# Designing an antibody Fv against a CBM6 domain-containing protein

The target is a CBM6 domain-containing protein from unclassified Acidobacteriota.

Target sequence: MSIEGEAGSGDGQVRQRSRASGGQTVHLGPGERRSWMMKVGATEQAYALAVTYSNGKEGENEIIRVMVDGSLTRSFQNRDSGDSIEGWNVFVTDPAGTSMLRSGSHTIALEVEGGDGCVEIDLLTLTPTGGAF

Starting Fv, numbered sequentially along each chain: VH: EVQLQESGPSLVKPSQTLSLTCSVTGDSSSYLKWSWIRKFPGNKLEYMGYIDYEGDTEYHPSLKSRISITRDTSKNQHYLQLSSVTTEDTATYYCANANFDYWGEGTLVTVSA VL: DIVLTQSPATLSVTPGDSVSLSCRASQSVDEFLHWYQQKSHESPRLLIKYIDELESGIPSRFSGSGSGTDFTLSINSVETEDFGMYFCQQSANQIRTFGGGTKLEIK

Modelled complex:
Amino acid sequence: MSIEGEAGSGDGQVRQRSRASGGQTVHLGPGERRSWMMKVGATEQAYALAVTYSNGKEGENEIIRVMVDGSLTRSFQNRDSGDSIEGWNVFVTDPAGTSMLRSGSHTIALEVEGGDGCVEIDLLTLTPTGGAF
Amino acid sequence: EVQLQESGPSLVKPSQTLSLTCSVTGDSSSYLKWSWIRKFPGNKLEYMGYIDYEGDTEYHPSLKSRISITRDTSKNQHYLQLSSVTTEDTATYYCANANFDYWGEGTLVTVSA
Amino acid sequence: DIVLTQSPATLSVTPGDSVSLSCRASQSVDEFLHWYQQKSHESPRLLIKYIDELESGIPSRFSGSGSGTDFTLSINSVETEDFGMYFCQQSANQIRTFGGGTKLEIK
Repeated sequence: MSIEGEAGSGDGQVRQRSRASGGQTVHLGPGERRSWMMKVGATEQAYALAVTYSNGKEGENEIIRVMVDGSLTRSFQNRDSGDSIEGWNVFVTDPAGTSMLRSGSHTIALEVEGGDGCVEIDLLTLTPTGGAF
Repeated sequence: EVQLQESGPSLVKPSQTLSLTCSVTGDSSSYLKWSWIRKFPGNKLEYMGYIDYEGDTEYHPSLKSRISITRDTSKNQHYLQLSSVTTEDTATYYCANANFDYWGEGTLVTVSA
Repeated sequence: DIVLTQSPATLSVTPGDSVSLSCRASQSVDEFLHWYQQKSHESPRLLIKYIDELESGIPSRFSGSGSGTDFTLSINSVETEDFGMYFCQQSANQIRTFGGGTKLEIK
């Protein structure tokens, strides 16, 4: 199940990117935080979170902190997503951790660590894990 | 660390355009969005809008017809223009970053005939 | 617009007292509620971000709590330097808003 980056609330500004899902992203700069409410059904089970984003070549790679229901679950360093200066309209998808989630609503938050770079969030995806390791 | 400083006239006549400059010094590379806030007599704070790293703006709807925020990245400055002012626009005007964790010193602008 | 209602409007205390300042939002702001202090002739100063995250350099006598629509700033053992205005602010939507403020003054 997926939610568009612009559907969240909090920090960030919506950008138009022709290759993004839905044609839009949300830009997050250093120290900025945004959250998304995602509903999962069925019984409590493990979910893998994936983040689809862009990072143009002009910026530094950033550390993205991932919070689930207010708790830090992991951090990952974003990658350059494209060639040359057009990389902001090129997207990559990275794993952002797994969590045990009960049926119902959960809050997923991303925060860019302080520094001098930024990231554009296109999509968040939760996928039930099939027990695979 | 970043520092912000407002400058501009302290007295503006009704129907004129209020024009203010925010000068940003220090390490500003981490702060990609800049905003304006004003404080009315009686301590009411109003967010006015911001400008981002690509020059895109967002304005409070009540001001949309009268406000312009622009920037000059080569001077590390951003600007507020508020047209058709009335005495109700008398306030202390602040510039800040988008997260409001750095504020300028503020400048009082009085709108009076 | 999301309206933030702060109470009381004025709070008179003696140094050493502990106090709580209230902020109520007209709709849920999730975790995107922040607190500022403004002393006379100074700019606002961020105290607490995201409900309960103390800003660097802010004394630990300040704390925040709450959720959704009801939020509290607590000052444990008020010091003379704490007198001034306190504002809550929300960033849950694109149009940021501030509360009307609480004046903390010496009794």

All structures and outcomes here are computational predictions, and none has been confirmed by experiment.

## The CDR-L1, CDR-L3 and CDR-H3 loops

The first candidate, VL D30E/A92V, is predicted to gain affinity over the starting design. In CDR-L1, VL Asp30 only grazes the target's Ser9, whereas glutamate hydrogen-bonds to Ser9 and Ser35, plausibly because its extra methylene extends its reach. (Residues without a VH or VL label belong to the target.) In CDR-L3, VL Val92 keeps alanine's backbone hydrogen bond to Gly10. The mutations cannot be credited separately, and both enter the working design.

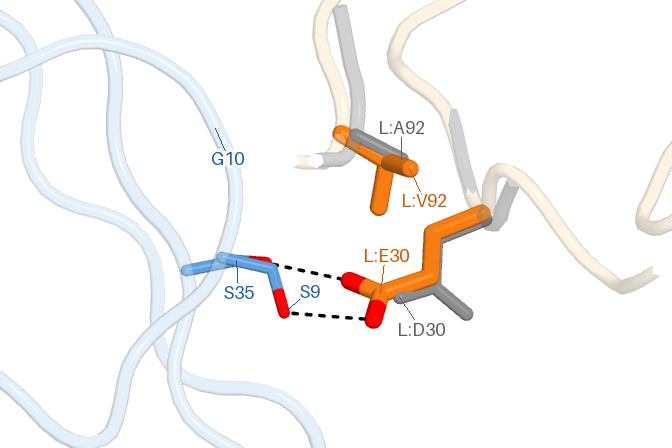
VL D30E/A92V beside target Ser9, Gly10 and Ser35, with old side chains in gray, new ones in orange and target residues in blue. Each close-up shows one of several predicted models, with close polar atoms joined by dashes; some don't hold up in repeat predictions, and the text doesn't count them.

The main point about VH A98N/N99T is that it strengthens the modelled interaction. In CDR-H3, VH Ala98 hardly meets Glu32, but asparagine brings an amide that hydrogen-bonds to it. VH Thr99 rests against Glu32 as the previous asparagine does. The added bond is a reasonable explanation, though it is not tested alone. Both mutations are carried forward.

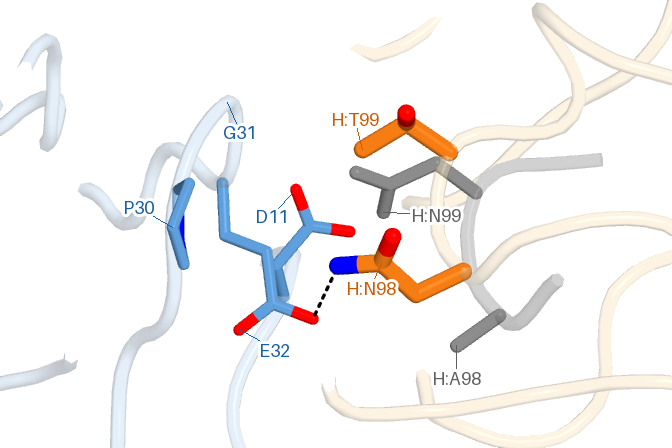
VH A98N/N99T near target Pro30, Gly31 and Glu32.

Relative to the working design, VH Y53E/T99Y is predicted to disfavor complex formation. In CDR-H2, VH Glu53 keeps tyrosine's hydrogen bond to His27 but packs against Cys118 instead of the histidine. The bulkier VH Tyr99 lies on Pro30 and Gly31 rather than Glu32, and VL Phe32 loses its contact with Arg33. Either mutation could be responsible, and neither is kept.

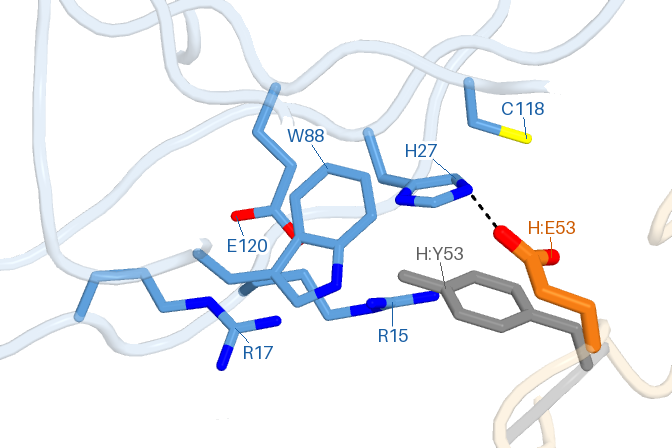
VH Y53E among target Arg15, His27, Trp88 and Cys118.

## The CDR-H2 loop and the VL surface

With VH Y53D/VL Y50L, the modelled complex seems far more loosely bound. In the working design, VH Tyr53 hydrogen-bonds to and packs against His27, while VL Tyr50 in CDR-L2 lies against Arg33. The candidate has no reliable predicted arrangement on the target, so its new contacts cannot be read. It is set aside.

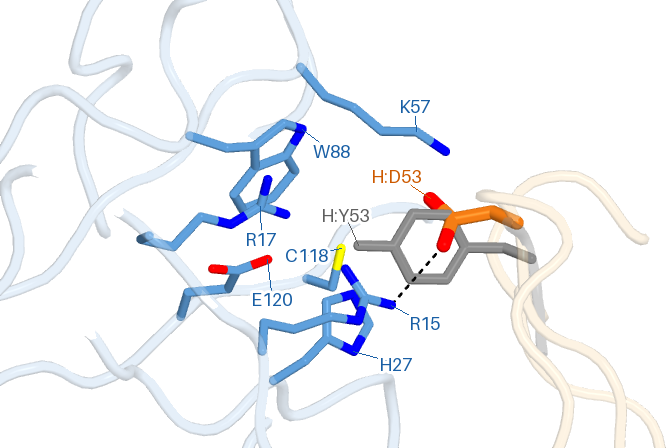
VH Y53D with target Arg15, His27, Lys57 and Cys118.

The VL E31D/Y50L variant is predicted to be much less able to bind, and is also dropped. It shortens VL Glu31, which forms a salt bridge with Arg33, and again replaces the ring lying against that arginine. No dependable binding geometry emerges. Since this candidate and the previous one share VL Y50L, suspicion falls on the leucine, which lacks the flat aromatic face that suits an arginine side chain.

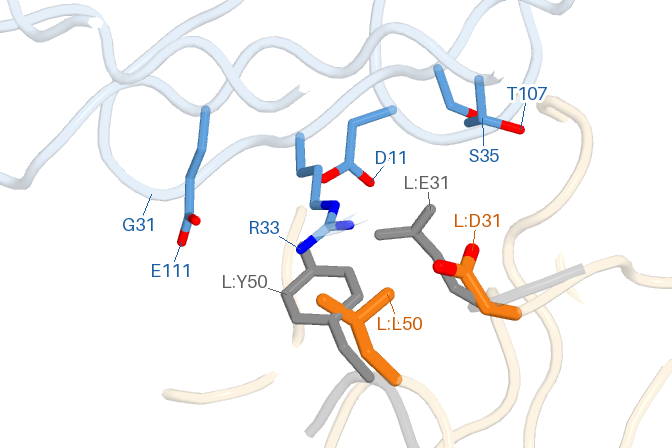
VL E31D/Y50L near target Asp11, Arg33 and Ser35.

For predicted binding, VH E58Y/VL F32A is strongly detrimental. VH position 58 makes no lasting contact as either glutamate or tyrosine. VL Phe32, in CDR-L1, covers Ser9, Gly10 and the strand from Arg33 to Ser35, and alanine holds none of that surface. The salt bridge from VL Glu31 to Arg33 also disappears. The missing ring is the likelier cause, and the working design stands.

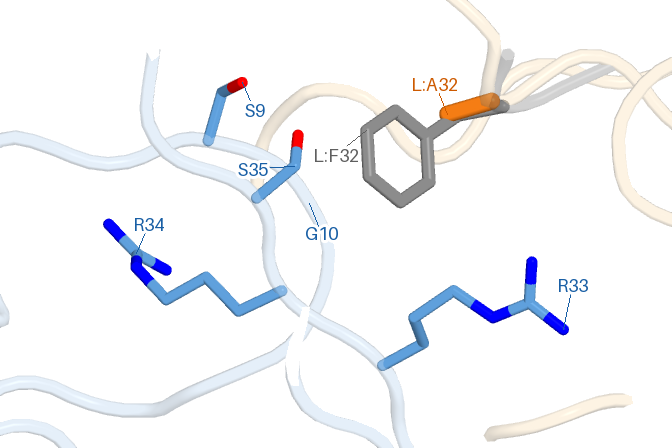
VL F32A facing target Ser9, Gly10, Arg33, Arg34 and Ser35.

The VL F32L/Y50K variant loses much of its predicted affinity and is discarded. It removes both the ring covering the Ser9 to Ser35 patch and the ring against Arg33, and the prediction cannot place it with confidence. Lysine would put a positive charge near the arginine, so repulsion may add to the lost packing.

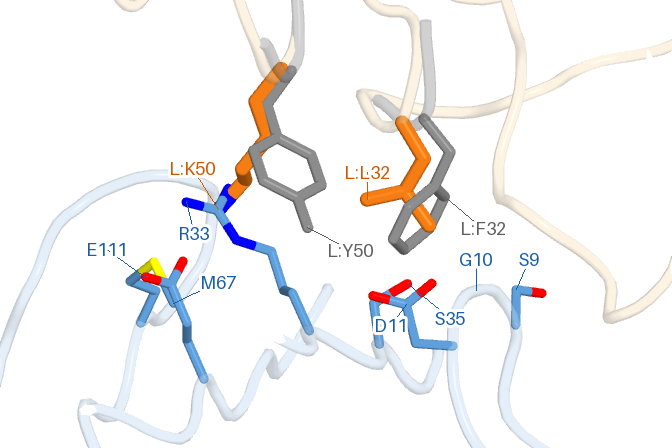
VL F32L/Y50K, laid onto the earlier design's pose, near target Ser9, Gly10, Arg33 and Ser35.

## The loops facing Gly10, Glu32 and Gly115

VH S30Y/VL V92Y leaves the modelled interaction essentially unchanged. In CDR-H1, tyrosine gives up the hydrogen bond from VH Ser30 to the Gly115 backbone and finds no stable replacement. VL Tyr92 keeps the backbone bond to Gly10 and adds packing on Ser9, but VL Glu30 loses its bond to that serine and VL Arg96 its salt bridge to Asp11. Gains and losses may cancel, and the candidate is not adopted.

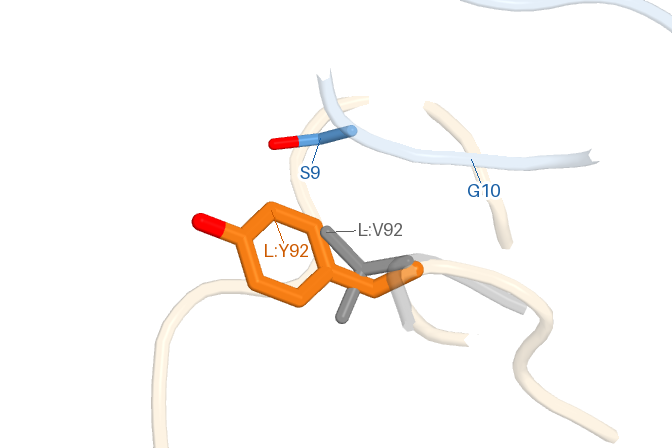
VL V92Y next to target Ser9 and Gly10.

Compared with the working design, VH N98G/VL V92K is expected to disfavor complex formation. Glycine has no side chain to replace the hydrogen bond from VH Asn98 to Glu32. VL Lys92 still bonds to Gly10, as a backbone contact allows. This supports a role for the asparagine, although a cost from the lysine cannot be excluded. Neither mutation is retained.

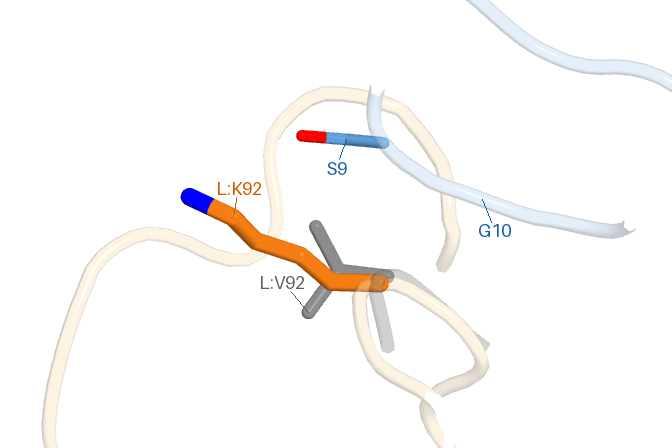
VL V92K next to target Ser9 and Gly10.

With VH S30K/T99N, the predicted complex seems about as tightly bound. VH Lys30 loses serine's bond to Gly115, while neighboring VH Ser29 picks up the backbone of Asp116. VH Asn99 trades threonine's packing on Glu32 for a hydrogen bond to the Gly31 backbone, and VH Asn98 lets go of Glu32. These loops appear able to exchange one polar contact for another. The working design stays as it is.

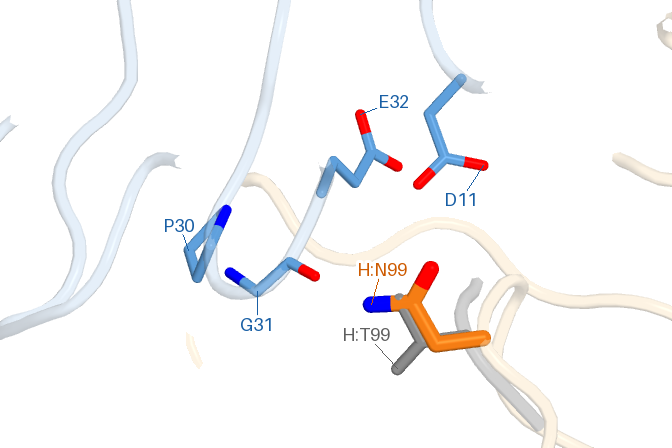
VH T99N near target Pro30, Gly31 and Glu32.

## The strands bearing Arg15, His27 and Arg33

The VL F32L/S91K variant is predicted to be far less able to bind. In CDR-L3, VL Ser91 only brushes Gly10 and Asp11, whereas lysine forms a salt bridge with Asp11. However, VL Leu32 covers only Ser9 and Gly10, leaving the Arg33 to Ser35 strand that phenylalanine reaches. VL Glu30 and VL Glu31 lose their polar contacts too. The new charge pair apparently cannot make up for these losses, and the candidate is rejected.

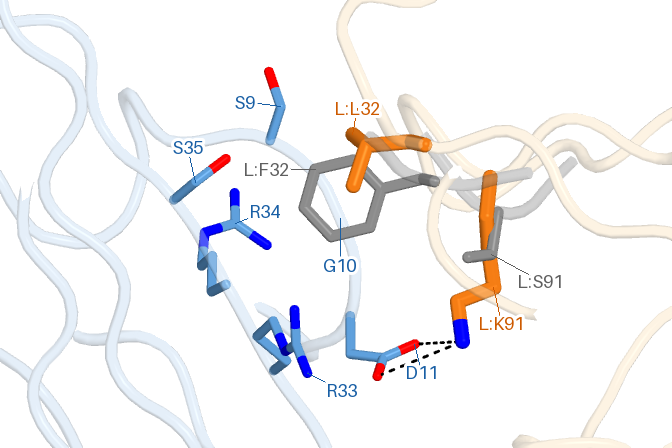
VL F32L/S91K with target Ser9, Gly10, Asp11, Arg33 and Ser35.

For modelled binding, VH K33T/Y53L is detrimental. VH Lys33, in CDR-H1, hydrogen-bonds to His27 and both packs against and forms a salt bridge with Glu32. Threonine is short and uncharged, and keeps none of this. VH Leu53 has no polar group to replace tyrosine's bond to His27 and makes no stable contact. Both losses may matter, and neither mutation is kept.

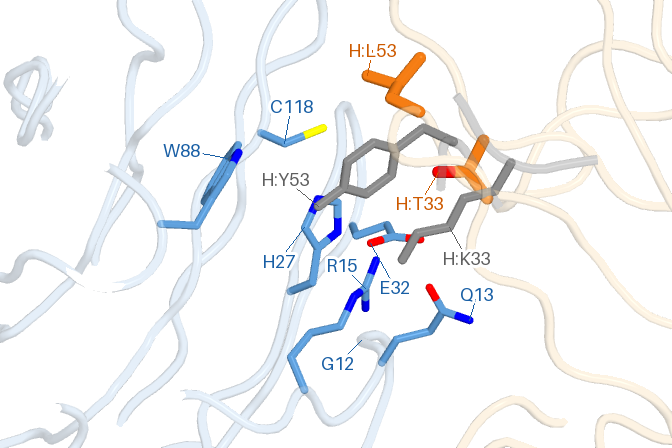
VH K33T/Y53L facing target Gln13, His27 and Glu32.

The VH D52L/VL F32L variant suffers a large loss of predicted affinity and goes no further. Leucine cannot reproduce the salt bridge from VH Asp52, in CDR-H2, to Arg15, and the broad ring of VL Phe32 is again absent. No trustworthy complex is obtained. Because VL F32L also appears in other poor candidates, this result says little about VH Asp52 itself.

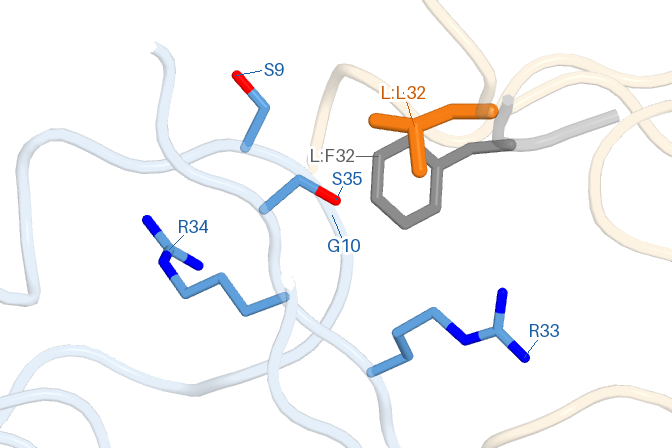
VL F32L against target Ser9, Gly10, Arg33, Arg34 and Ser35.

VH Y50N/Y53D strengthens the predicted interaction, and both mutations join the working design. In CDR-H2, VH Asn50 keeps tyrosine's hydrogen bond to Gln13 without the ring's packing. VH Asp53 keeps the bond to His27, packs on Cys118 instead of the histidine and adds a salt bridge to Lys57. VH Asp56 settles against Arg15, while VH Glu54 loses its bridges to Arg15 and Arg17.

The Lys57 pairing may contribute, since the glutamate tried earlier at VH position 53 does not form it, but the two mutations share the credit. The result also points further toward VL Y50L as the problem in VH Y53D/VL Y50L.

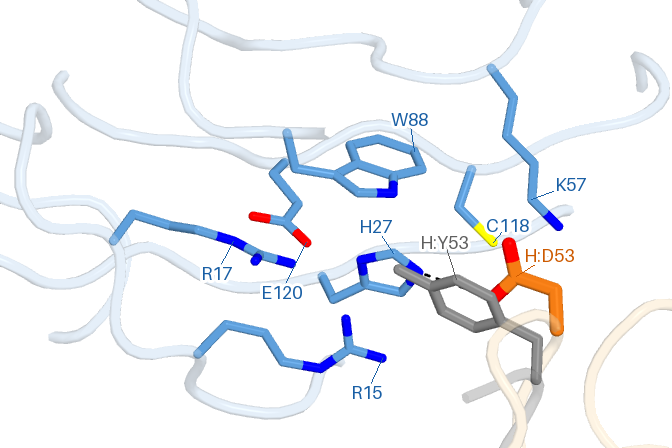
VH Y53D among target Arg15, His27, Lys57 and Cys118.

## Both flanks of the interface

Relative to the new working design, VH D56N/VL Y50T is predicted to strongly disfavor complex formation. VH Asp56, in CDR-H2, packs against Arg15 and pairs with its charge, whereas neutral asparagine only skims Arg15 and Gln13. VL Thr50 still touches Arg33, but offers a much smaller surface than tyrosine. VH Lys33 also loses its bond to the His27 backbone. Either mutation may account for the decline, and both are dropped.

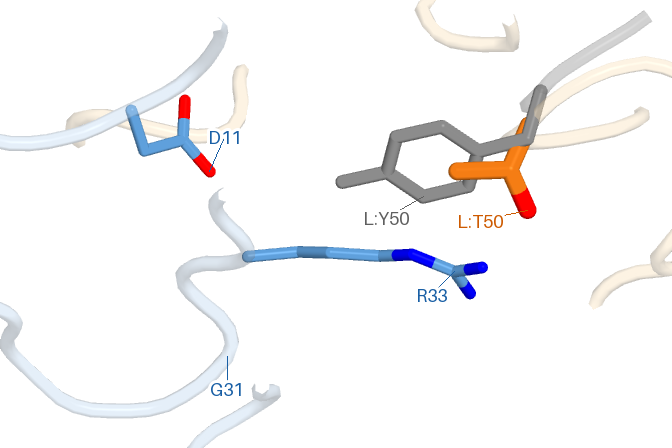
VL Y50T near target Asp11, Gly31 and Arg33.

With VH L32G/E58G, the modelled complex seems about as tightly bound. VH Leu32, in CDR-H1, packs against Pro30, Asp116 and Gly117, while glycine scarcely reaches Asp116. VH position 58 only grazes Gln13 in either form, and VL Glu31 gains a hydrogen bond to Ser35. The leucine's packing therefore looks dispensable, though the candidate offers no advantage and is not adopted.

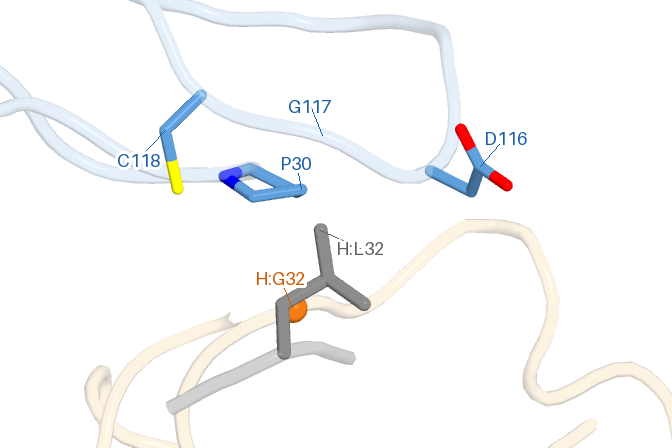
VH L32G beside target Pro30, Asp116 and Gly117.

The VL E53D/V92E variant is expected to be much less able to bind. In CDR-L2, VL Glu53 forms a salt bridge with Arg33, but the shorter aspartate has no lasting contact. VL Glu92 keeps the backbone bond to Gly10 and adds packing and a hydrogen bond at Ser9, while VH contacts around Arg15 rearrange. Insufficient reach toward Arg33 is a plausible cause, although the contacts do not fully explain so large a loss. The candidate is not kept.

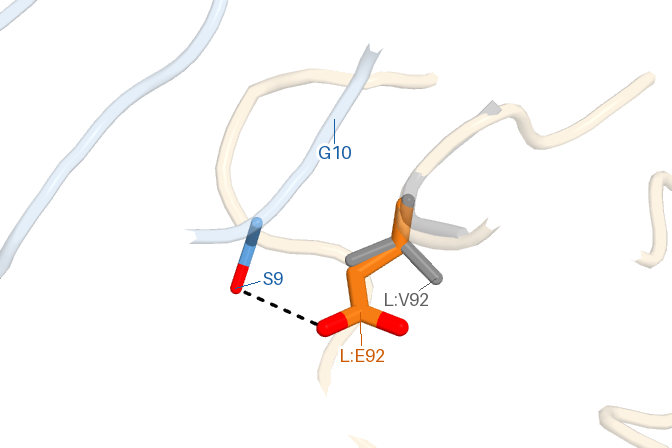
VL V92E next to target Ser9 and Gly10.

## The complete interface

The best design overall carries VH Y50N/Y53D/A98N/N99T and VL D30E/A92V. It is predicted to bind far better than the starting Fv, and its interface is modelled with confidence.

Final sequence: VH: EVQLQESGPSLVKPSQTLSLTCSVTGDSSSYLKWSWIRKFPGNKLEYMGNIDDEGDTEYHPSLKSRISITRDTSKNQHYLQLSSVTTEDTATYYCANNTFDYWGEGTLVTVSA VL: DIVLTQSPATLSVTPGDSVSLSCRASQSVEEFLHWYQQKSHESPRLLIKYIDELESGIPSRFSGSGSGTDFTLSINSVETEDFGMYFCQQSVNQIRTFGGGTKLEIK

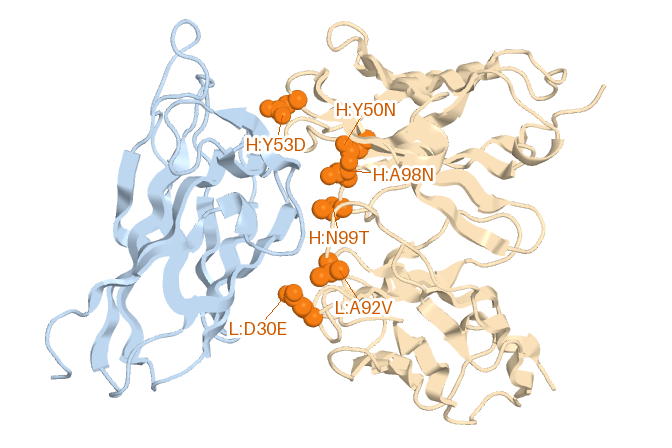
The whole final complex, with the target in pale blue, the binder in pale orange and side chains that differ from the start as orange spheres.

Because the mutations come in pairs, preferences at single positions remain inferences. On the VL side, the predictions favor aromatic rings: VL Phe32 over Ser9, Gly10 and Ser35, and VL Tyr50 against Arg33. They also favor long acidic side chains, with VL Glu53 reaching Arg33 and VL Glu30 reaching Ser9. VL position 92 bonds to Gly10 through its backbone with every residue tried, though its side chain may still matter.

On the VH side, the predictions favor complementary charges and hydrogen bonds. VH Asp52 and VH Asp56 face Arg15, VH Asp53 bonds to His27 and Lys57, and VH Lys33 and VH Asn98 engage Glu32. VH Asn50 suffices to hydrogen-bond to Gln13. VH positions 30, 32 and 58 appear more tolerant.

The predictions argue against replacing either VL ring with a nonaromatic residue, shortening the glutamates near Arg33, or removing the charges that pair with Arg15 and Glu32. A new contact elsewhere does not rescue any candidate that makes these changes.